Client: Which surface does my nanobody cover on its target, a type II toxin-antitoxin HicA family toxin from a Chloroflexota bacterium?

Target: MTLRSRYQRTLERIFARPTASDIRWAEVISLMRALDVEISEGSGSRVRFRRDTISAIVHRRHPRPVLSQPAVRTVANFFNDIGVSP

Starting nanobody: QVKLQQSGGGLVQPGGSLRLSCAASESLLLVILAGWYRQAPGNQRELVATITGNGRTSYADSVKGRFTISRDNAKNTVYLQMNNLEPGDTAVYYCNLRKLVDPEGLVDYWGQGTQVTVSS

Predicted starting complex, target first:
Amino acid sequence: MTLRSRYQRTLERIFARPTASDIRWAEVISLMRALDVEISEGSGSRVRFRRDTISAIVHRRHPRPVLSQPAVRTVANFFNDIGVSP
Amino acid sequence: QVKLQQSGGGLVQPGGSLRLSCAASESLLLVILAGWYRQAPGNQRELVATITGNGRTSYADSVKGRFTISRDNAKNTVYLQMNNLEPGDTAVYYCNLRKLVDPEGLVDYWGQGTQVTVSS
């Protein structure tokens, strides 16, 4: 019996249909760091994820602990672009 | 810990074909990149082909059109189909899996190597 890792569970939720509304920023940040994705914050509460030449920008609205559904879709597209899938 | 068992190499005449296999002891879930590398005597290890977790492939120019990388997640196995082999393809071939592991992050696993010899 193999337990699914927290990363696999987070990744599955990011790609879920319908788009999840309960994915926490901490979960996404943990997954991105584990994947060696560069994370930087810019002006206007923007968060940039970058790996190699591929990047995505999502809006993080403090103090909300979860990603908006558009942000989830943007993260999913970013993962597809870097070849990561559940 | 993932263990990789390679098979399928050997001696073949120019123009022949071989299929290399790389069987993983664990699921290919979270294997974000798999690849085949080769090393001939006196040379550095060179990248031959890669396949991402979502199936995108890339090939070295010297093998494009002749080699095909694939993965079978049900069998936890990555393959390299090698057609129209040339003496310059003679090398030890290594498979590599890059897997996301909790808590380590990205970890590379390497197979033991498989000799491919194309007799001129």
């Amino acid at each position: 019996m193999t337990l699914r890792s927290r990363y696999q569970r987070t990744l599955e939720r990011i790609f879920a249909r319908p788009t999840a509304s309960d994915i926490r920023w901490a979960e996404v940040i943990s997954l991105m760091r584990a994947l060696d994705v560069e994370i930087s914050e810019g002006s206007g509460s923007r968060v940039r994820f970058r790996r190699d030449t591929i990047s995505a920008i999502v809006h993080r609205r403090h103090p909300r602990p979860v990603l908006s559904q558009p942000a989830v879709r943007t993260v999913a597209n970013f993962f597809n672009d870097i070849g990561v899938s559940p | 810990q993932v263990k990789l068992q390679q098979s399928g190499g050997g001696l073949v005449q120019p123009g022949g074909s071989l299929r290399l296999s790389c069987a993983a002891s664990e699921s290919l879930l979270l294997v974000i990149l798999a690849g085949w590398y080769r090393q001939a005597p006196g040379n550095q290890r060179e990248l031959v082909a890669t396949i991402t977790g979502n199936g995108r492939t890339s090939y070295a120019d010297s093998v494009k059109g002749r080699f095909t990388i694939s993965r079978d997640n049900a069998k936890n196995t990555v393959y390299l189909q090698m057609n129209n082999l040339e003496p310059g393809d003679t090398a030890v071939y290594y498979c590599n899996l890059r897997k996301l592991v909790d808590p380590e992050g990205l970890v590379d696993y390497w197979g033991q190597g498989t000799q491919v010899t194309v007799s001129s």

Consultant: It covers helical residues, including the target's Arg6, Tyr7, Gln8, Ala34, Leu35, Asn80 and Asp81, and the loop containing Gly83 and Val84. Numbering runs sequentially along each chain, without an antibody scheme. The structures, and every verdict on whether binding rises, falls or holds, are computed rather than measured.

Client: Taking the starting design as the parent sequence, how would you characterise the effect of L100M on binding?

Consultant: Unfavourable: predicted binding suffers greatly. Leu100 in CDR3 rests against the target's Tyr7, Ala34 and Leu35, whereas the mutant cannot be placed reliably. Methionine is also hydrophobic, so this patch may need leucine's particular shape.

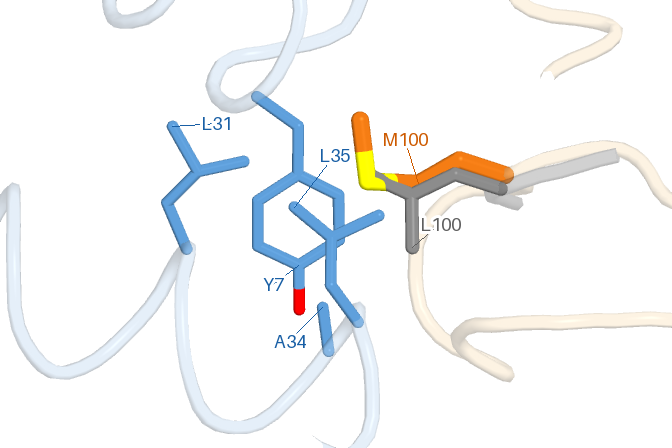
L100M beside the target's Tyr7, Ala34 and Leu35, with the old side chain gray, the new one orange and target residues blue. These views use one predicted model apiece and draw its polar contacts as dashes; only those that persist from model to model count as bonds in the text.

Client: What would you expect from G53D?

Consultant: Expect much weaker binding. Gly53 in CDR2 makes a backbone-to-backbone hydrogen bond with the target's Gly83; with aspartate, no convincing complex emerges. Such a close approach may leave little room for a charged side chain.

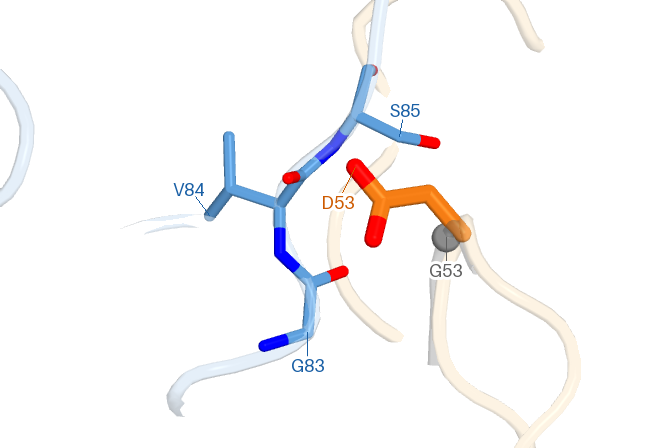
G53D laid onto the parent's pose, near the target's Gly83, Val84 and Ser85.

Client: Does the L100I+L106V mutant lose affinity?

Consultant: Yes, a large loss is predicted. Both CDR3 leucines touch the target's Leu35, with Leu106 also reaching Asp36, and the mutant's placement is uncertain. Side chains branching nearer the backbone may fit poorly, though neither edit is isolated.

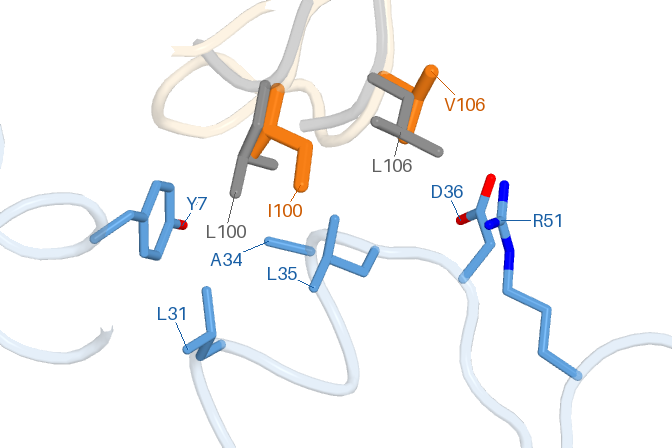
L100I+L106V laid onto the parent's pose, near the target's Tyr7, Ala34, Leu35 and Asp36.

Client: Does N54Q bind more tightly than the parent sequence?

Consultant: No; modelled binding is far weaker. Asn54 in CDR2 hydrogen-bonds to the backbone of the target's Asn80 and Gly83. Glutamine keeps the amide but yields no dependable pose, perhaps because its extra carbon overshoots.

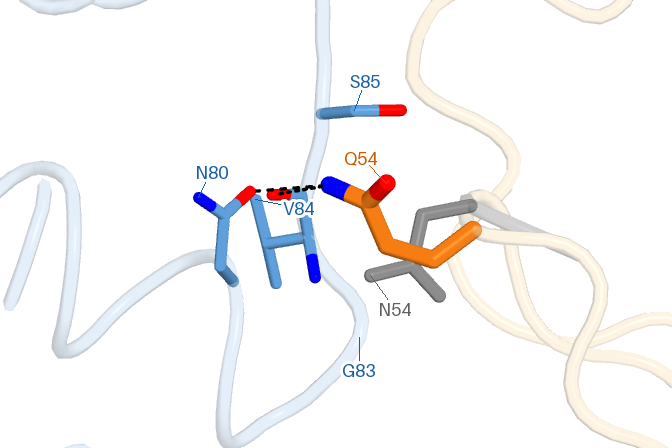
N54Q beside the target's Asn80, Gly83 and Val84.

Client: Does L30G+T52I reduce affinity?

Consultant: Yes, computed affinity drops sharply. Leu30 in CDR1 leans on the target's Gln8, and Thr52 in CDR2 on Gly83, but the mutant's contacts cannot be established. Glycine removes a packing side chain and could loosen its loop, although either edit might be responsible.

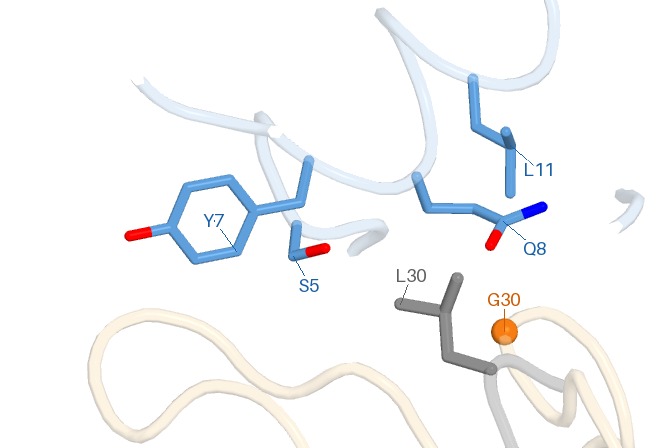
L30G near the target's Tyr7, Gln8 and Leu11.

Client: Is the effect of L30Y+L100S positive, negative or null?

Consultant: Negative: plainly weaker binding is predicted, in a different pose. Tyr30 lies against the target's Ile39, Ser40, Glu41 and Val47, while Ser100 hydrogen-bonds to Glu38, Ser40 and Glu41. These polar bonds apparently do not make up for leaving the original site.

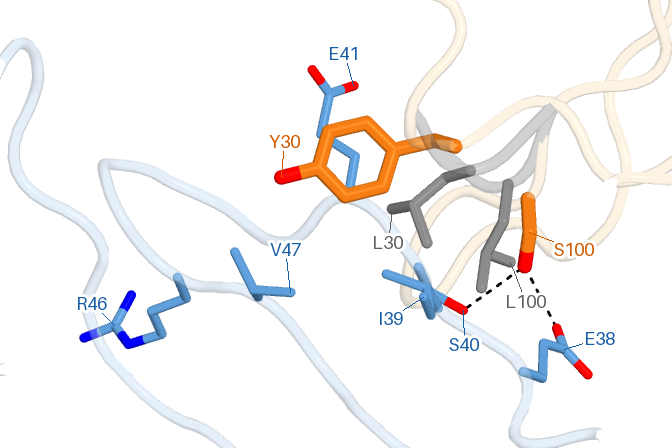
L30Y+L100S near the target's Glu38, Ile39, Ser40 and Glu41, with the parent laid onto the mutant's pose.

Client: How would you characterise L106A?

Consultant: Strongly unfavourable for predicted binding. Leu106 covers the target's Leu35 and Asp36, and the alanine mutant finds no credible position. A lone methyl group probably cannot fill the same space.

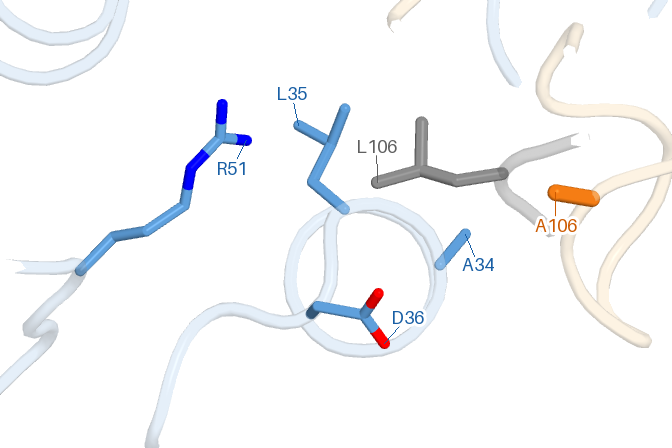
L106A beside the target's Ala34, Leu35 and Asp36.

Client: What would you expect from L29Q?

Consultant: Expect stronger binding. Leu29 in CDR1 only grazes the target's Gln8, whereas Gln29 settles against it. An amide plausibly suits this polar neighbour better than a hydrocarbon does. The parent sequence now carries L29Q.

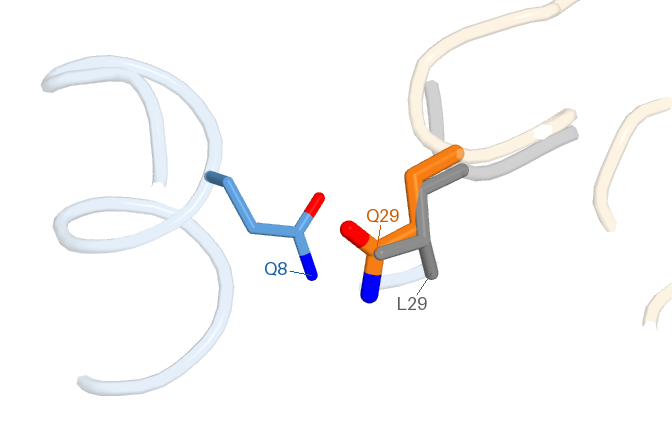
L29Q beside the target's Gln8.

Client: Does L100F+V101L lose affinity?

Consultant: Yes, the predicted loss is severe. In the parent, Leu100 fills its hydrophobic patch and Val101 just brushes the target's Tyr7. Enlarging both leaves the pose unresolved, possibly through crowding.

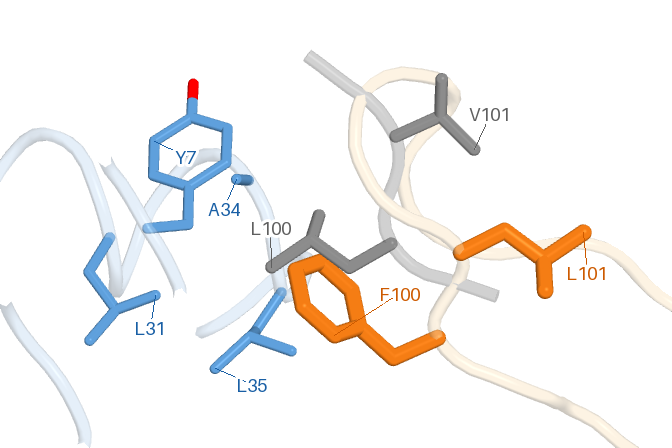
L100F+V101L near the target's Tyr7, Leu31, Ala34 and Leu35.

Client: Does T52I+D102Y bind more tightly than the parent sequence?

Consultant: Yes, it is predicted to. Ile52 meets the target's Gly83, as threonine did. In CDR3, Tyr102 trades aspartate's salt bridge with the target's Arg6 for a hydrogen bond, still lying against Arg6 and Tyr7. The binder's Pro103 gains a backbone hydrogen bond to Tyr7, although Asn54 loses its bond to Gly83 and Arg98 sits near the target's like-charged Arg51. Broader packing by the aromatic ring may help, but neither edit can be credited alone. Both join the parent sequence.

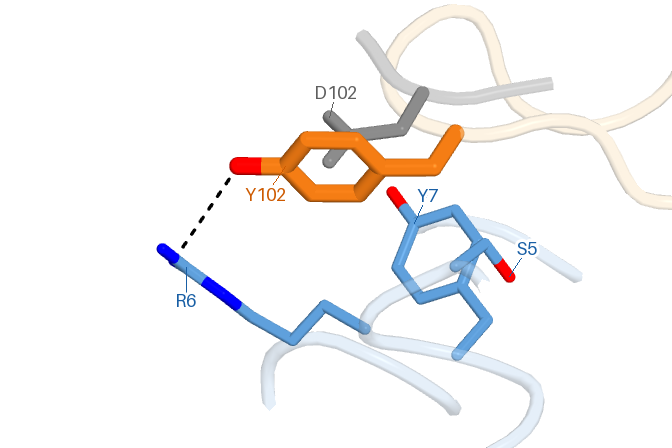
D102Y beside the target's Ser5, Arg6 and Tyr7.

Client: Does L100F+P103V reduce affinity?

Consultant: Yes, modelled affinity falls steeply. Without a trustworthy pose, neither Leu100's packing nor Pro103's bond to the target's Tyr7 has a clear replacement. The ring may be too bulky, and losing proline may relax CDR3.

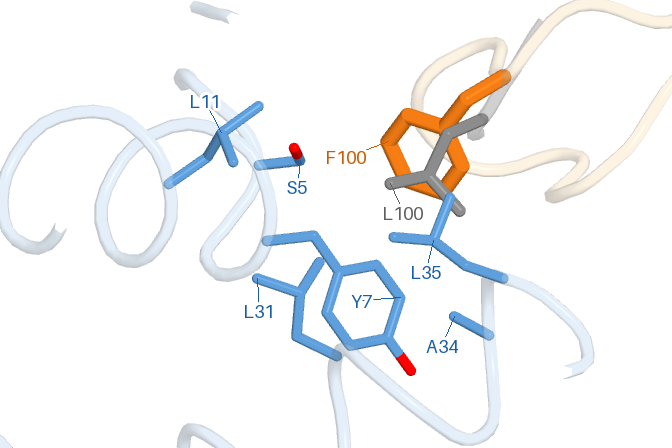
L100F near the target's Tyr7, Leu11, Ala34 and Leu35.

Client: Is the effect of L33E+S58N positive, negative or null?

Consultant: Positive: predicted binding improves. Neither position 33 in CDR1 nor position 58 in CDR2 touches the target consistently, before or after, so contacts do not explain the gain. The parent sequence takes both edits.

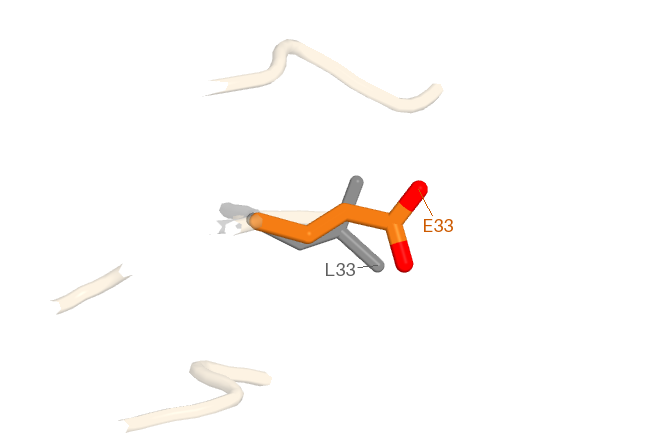
L33E, with no target residue close enough to draw.

Client: How would you characterise N54V+V101K?

Consultant: Very unfavourable: computed binding suffers badly. Val54 lacks asparagine's hydrogen bond to the target's Asn80 and makes no lasting contact, while the binder's Ile52 and Gly53 also let go of Gly83. Lys101 skims the target's Tyr7 as valine did. That points to the missing amide, though the edits are not separated.

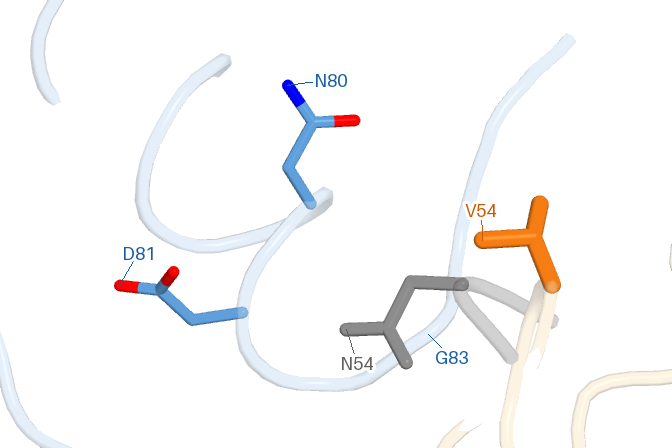
N54V near the target's Asn80, Asp81 and Gly83.

Client: What would you expect from N54Y+Y102N?

Consultant: Expect far weaker binding. The parent has a small amide at the target's Asn80 and a ring against Arg6 and Tyr7; exchanging them gives no reliable complex. Tyr54 may be too large, Asn102 may cover too little, or both.

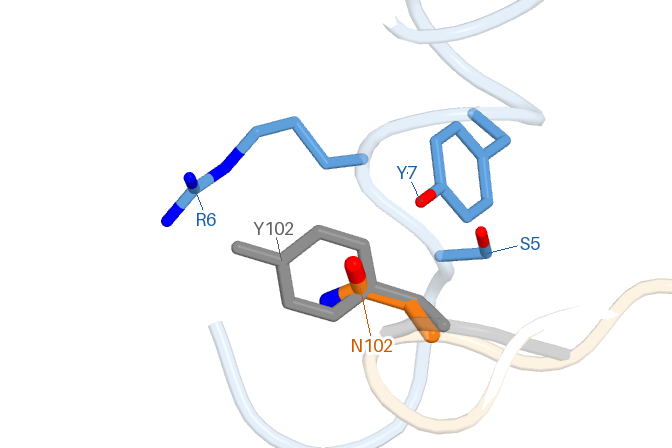
Y102N beside the target's Ser5, Arg6 and Tyr7.

Client: Does L100F alone lose affinity?

Consultant: Yes, a great deal, by prediction. Leucine's fit against the target's Tyr7, Ala34 and Leu35 gives way to an uncertain pose. Phenylalanine is therefore enough by itself to do the damage. With methionine also faring badly, shape seems to matter beyond hydrophobicity.

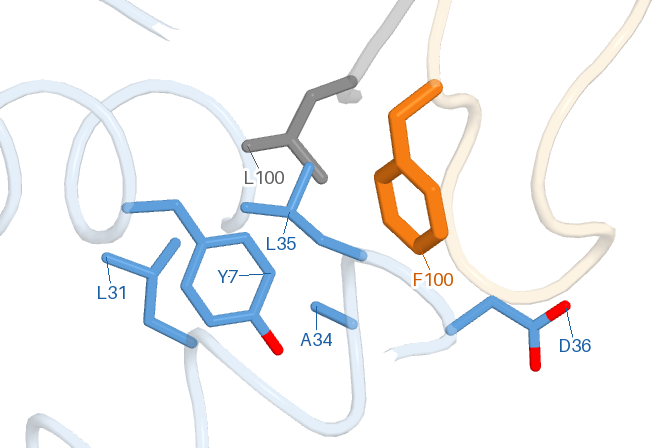
L100F beside the target's Tyr7, Leu31, Ala34 and Leu35.

Client: Does L30K+Y102T bind more tightly than the parent sequence?

Consultant: No; predicted binding is much weaker. The edits replace the leucine at the target's Gln8 and the ring at Arg6 and Tyr7, and no clear binding mode remains. Lysine adds charge and threonine offers less surface; either could contribute.

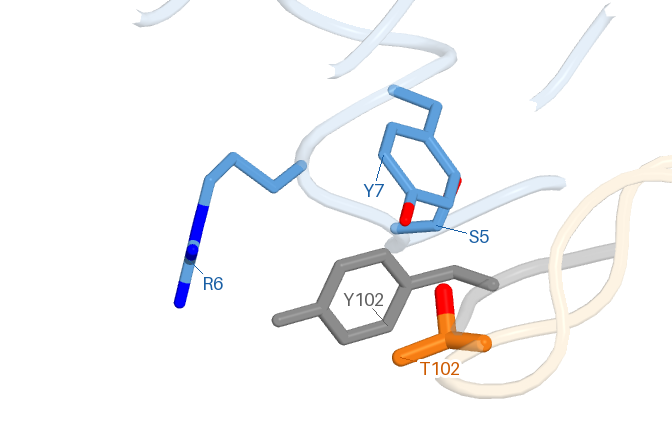
Y102T beside the target's Ser5, Arg6 and Tyr7.

Client: Does L106F reduce affinity?

Consultant: Yes, computed affinity decreases greatly. In this parent, Leu106 rests on the target's Leu35 and shares a backbone hydrogen bond with Ala34. The mutant cannot be positioned with confidence. Since alanine also fares badly, the site seems to want leucine's intermediate size.

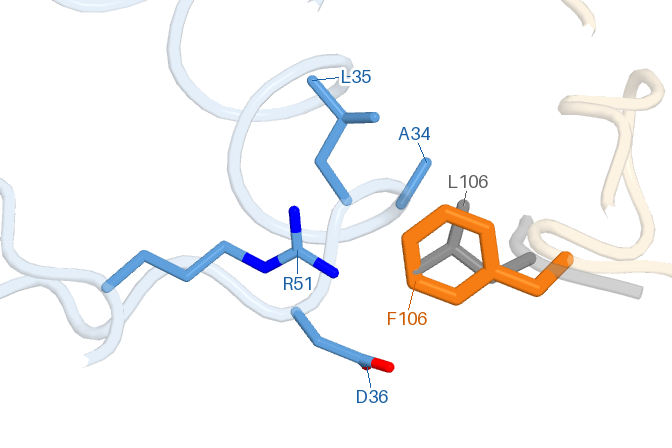
L106F beside the target's Ala34, Leu35 and Asp36.

Client: Is the effect of L30P+R56N positive, negative or null?

Consultant: Negative, by a wide predicted margin. Pro30 makes only glancing contact with the target's Gln8 and Ser85, losing leucine's packing. In CDR2, Arg56 hydrogen-bonds to the backbone of the target's Asp81, but Asn56 holds no steady contact. Both replacements probably lack reach, and their shares of the loss are unknown.

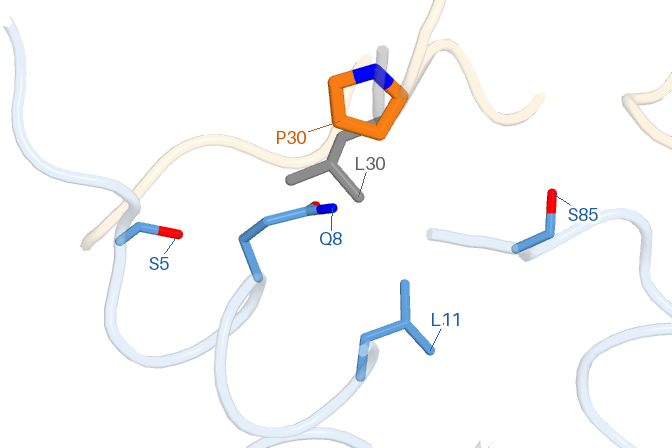
L30P near the target's Gln8, Leu11 and Ser85.

Client: Which design is best overall?

Consultant: The one carrying L29Q+L33E+T52I+S58N+D102Y. It has a confidently modelled interface and is predicted to bind far better than the starting nanobody.

Final nanobody: QVKLQQSGGGLVQPGGSLRLSCAASESLQLVIEAGWYRQAPGNQRELVATIIGNGRTNYADSVKGRFTISRDNAKNTVYLQMNNLEPGDTAVYYCNLRKLVYPEGLVDYWGQGTQVTVSS

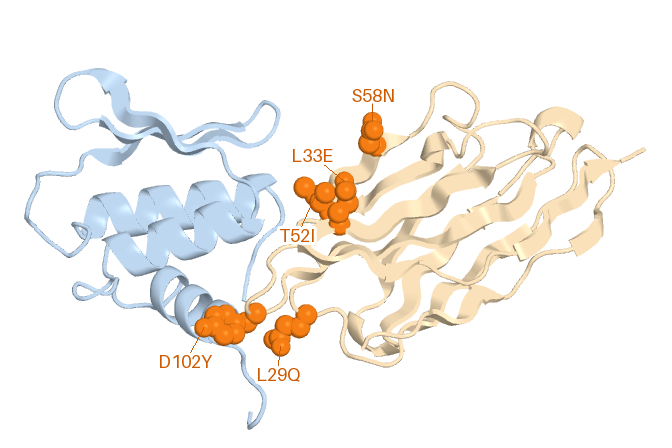
The whole final complex, with the target pale blue, the binder pale orange and side chains that differ from the start as orange spheres.

Client: What does this target want from a binder?

Consultant: The predictions favour leucines at binder positions 100 and 106 over the hydrophobic patch around the target's Leu35, which Ile32 also touches. At the target's Asn80, Asp81 and Gly83, they favour backbone hydrogen bonds from a tiny Gly53, a short Asn54 amide and a long Arg56. At Arg6, Tyr7 and Gln8, they favour the binder's Gln29 and Leu30, with Tyr102 and Pro103 alongside. Support for Leu30, Ile52, Arg56, Tyr102 and Pro103 comes only from paired edits, as does that for Glu33 and Asn58, whose role is unexplained.

They argue against resizing or reshaping Leu100 and Leu106, putting aspartate at 53, or lengthening Asn54 or removing its amide. At those positions, even chemically similar replacements are predicted to cost much of the binding.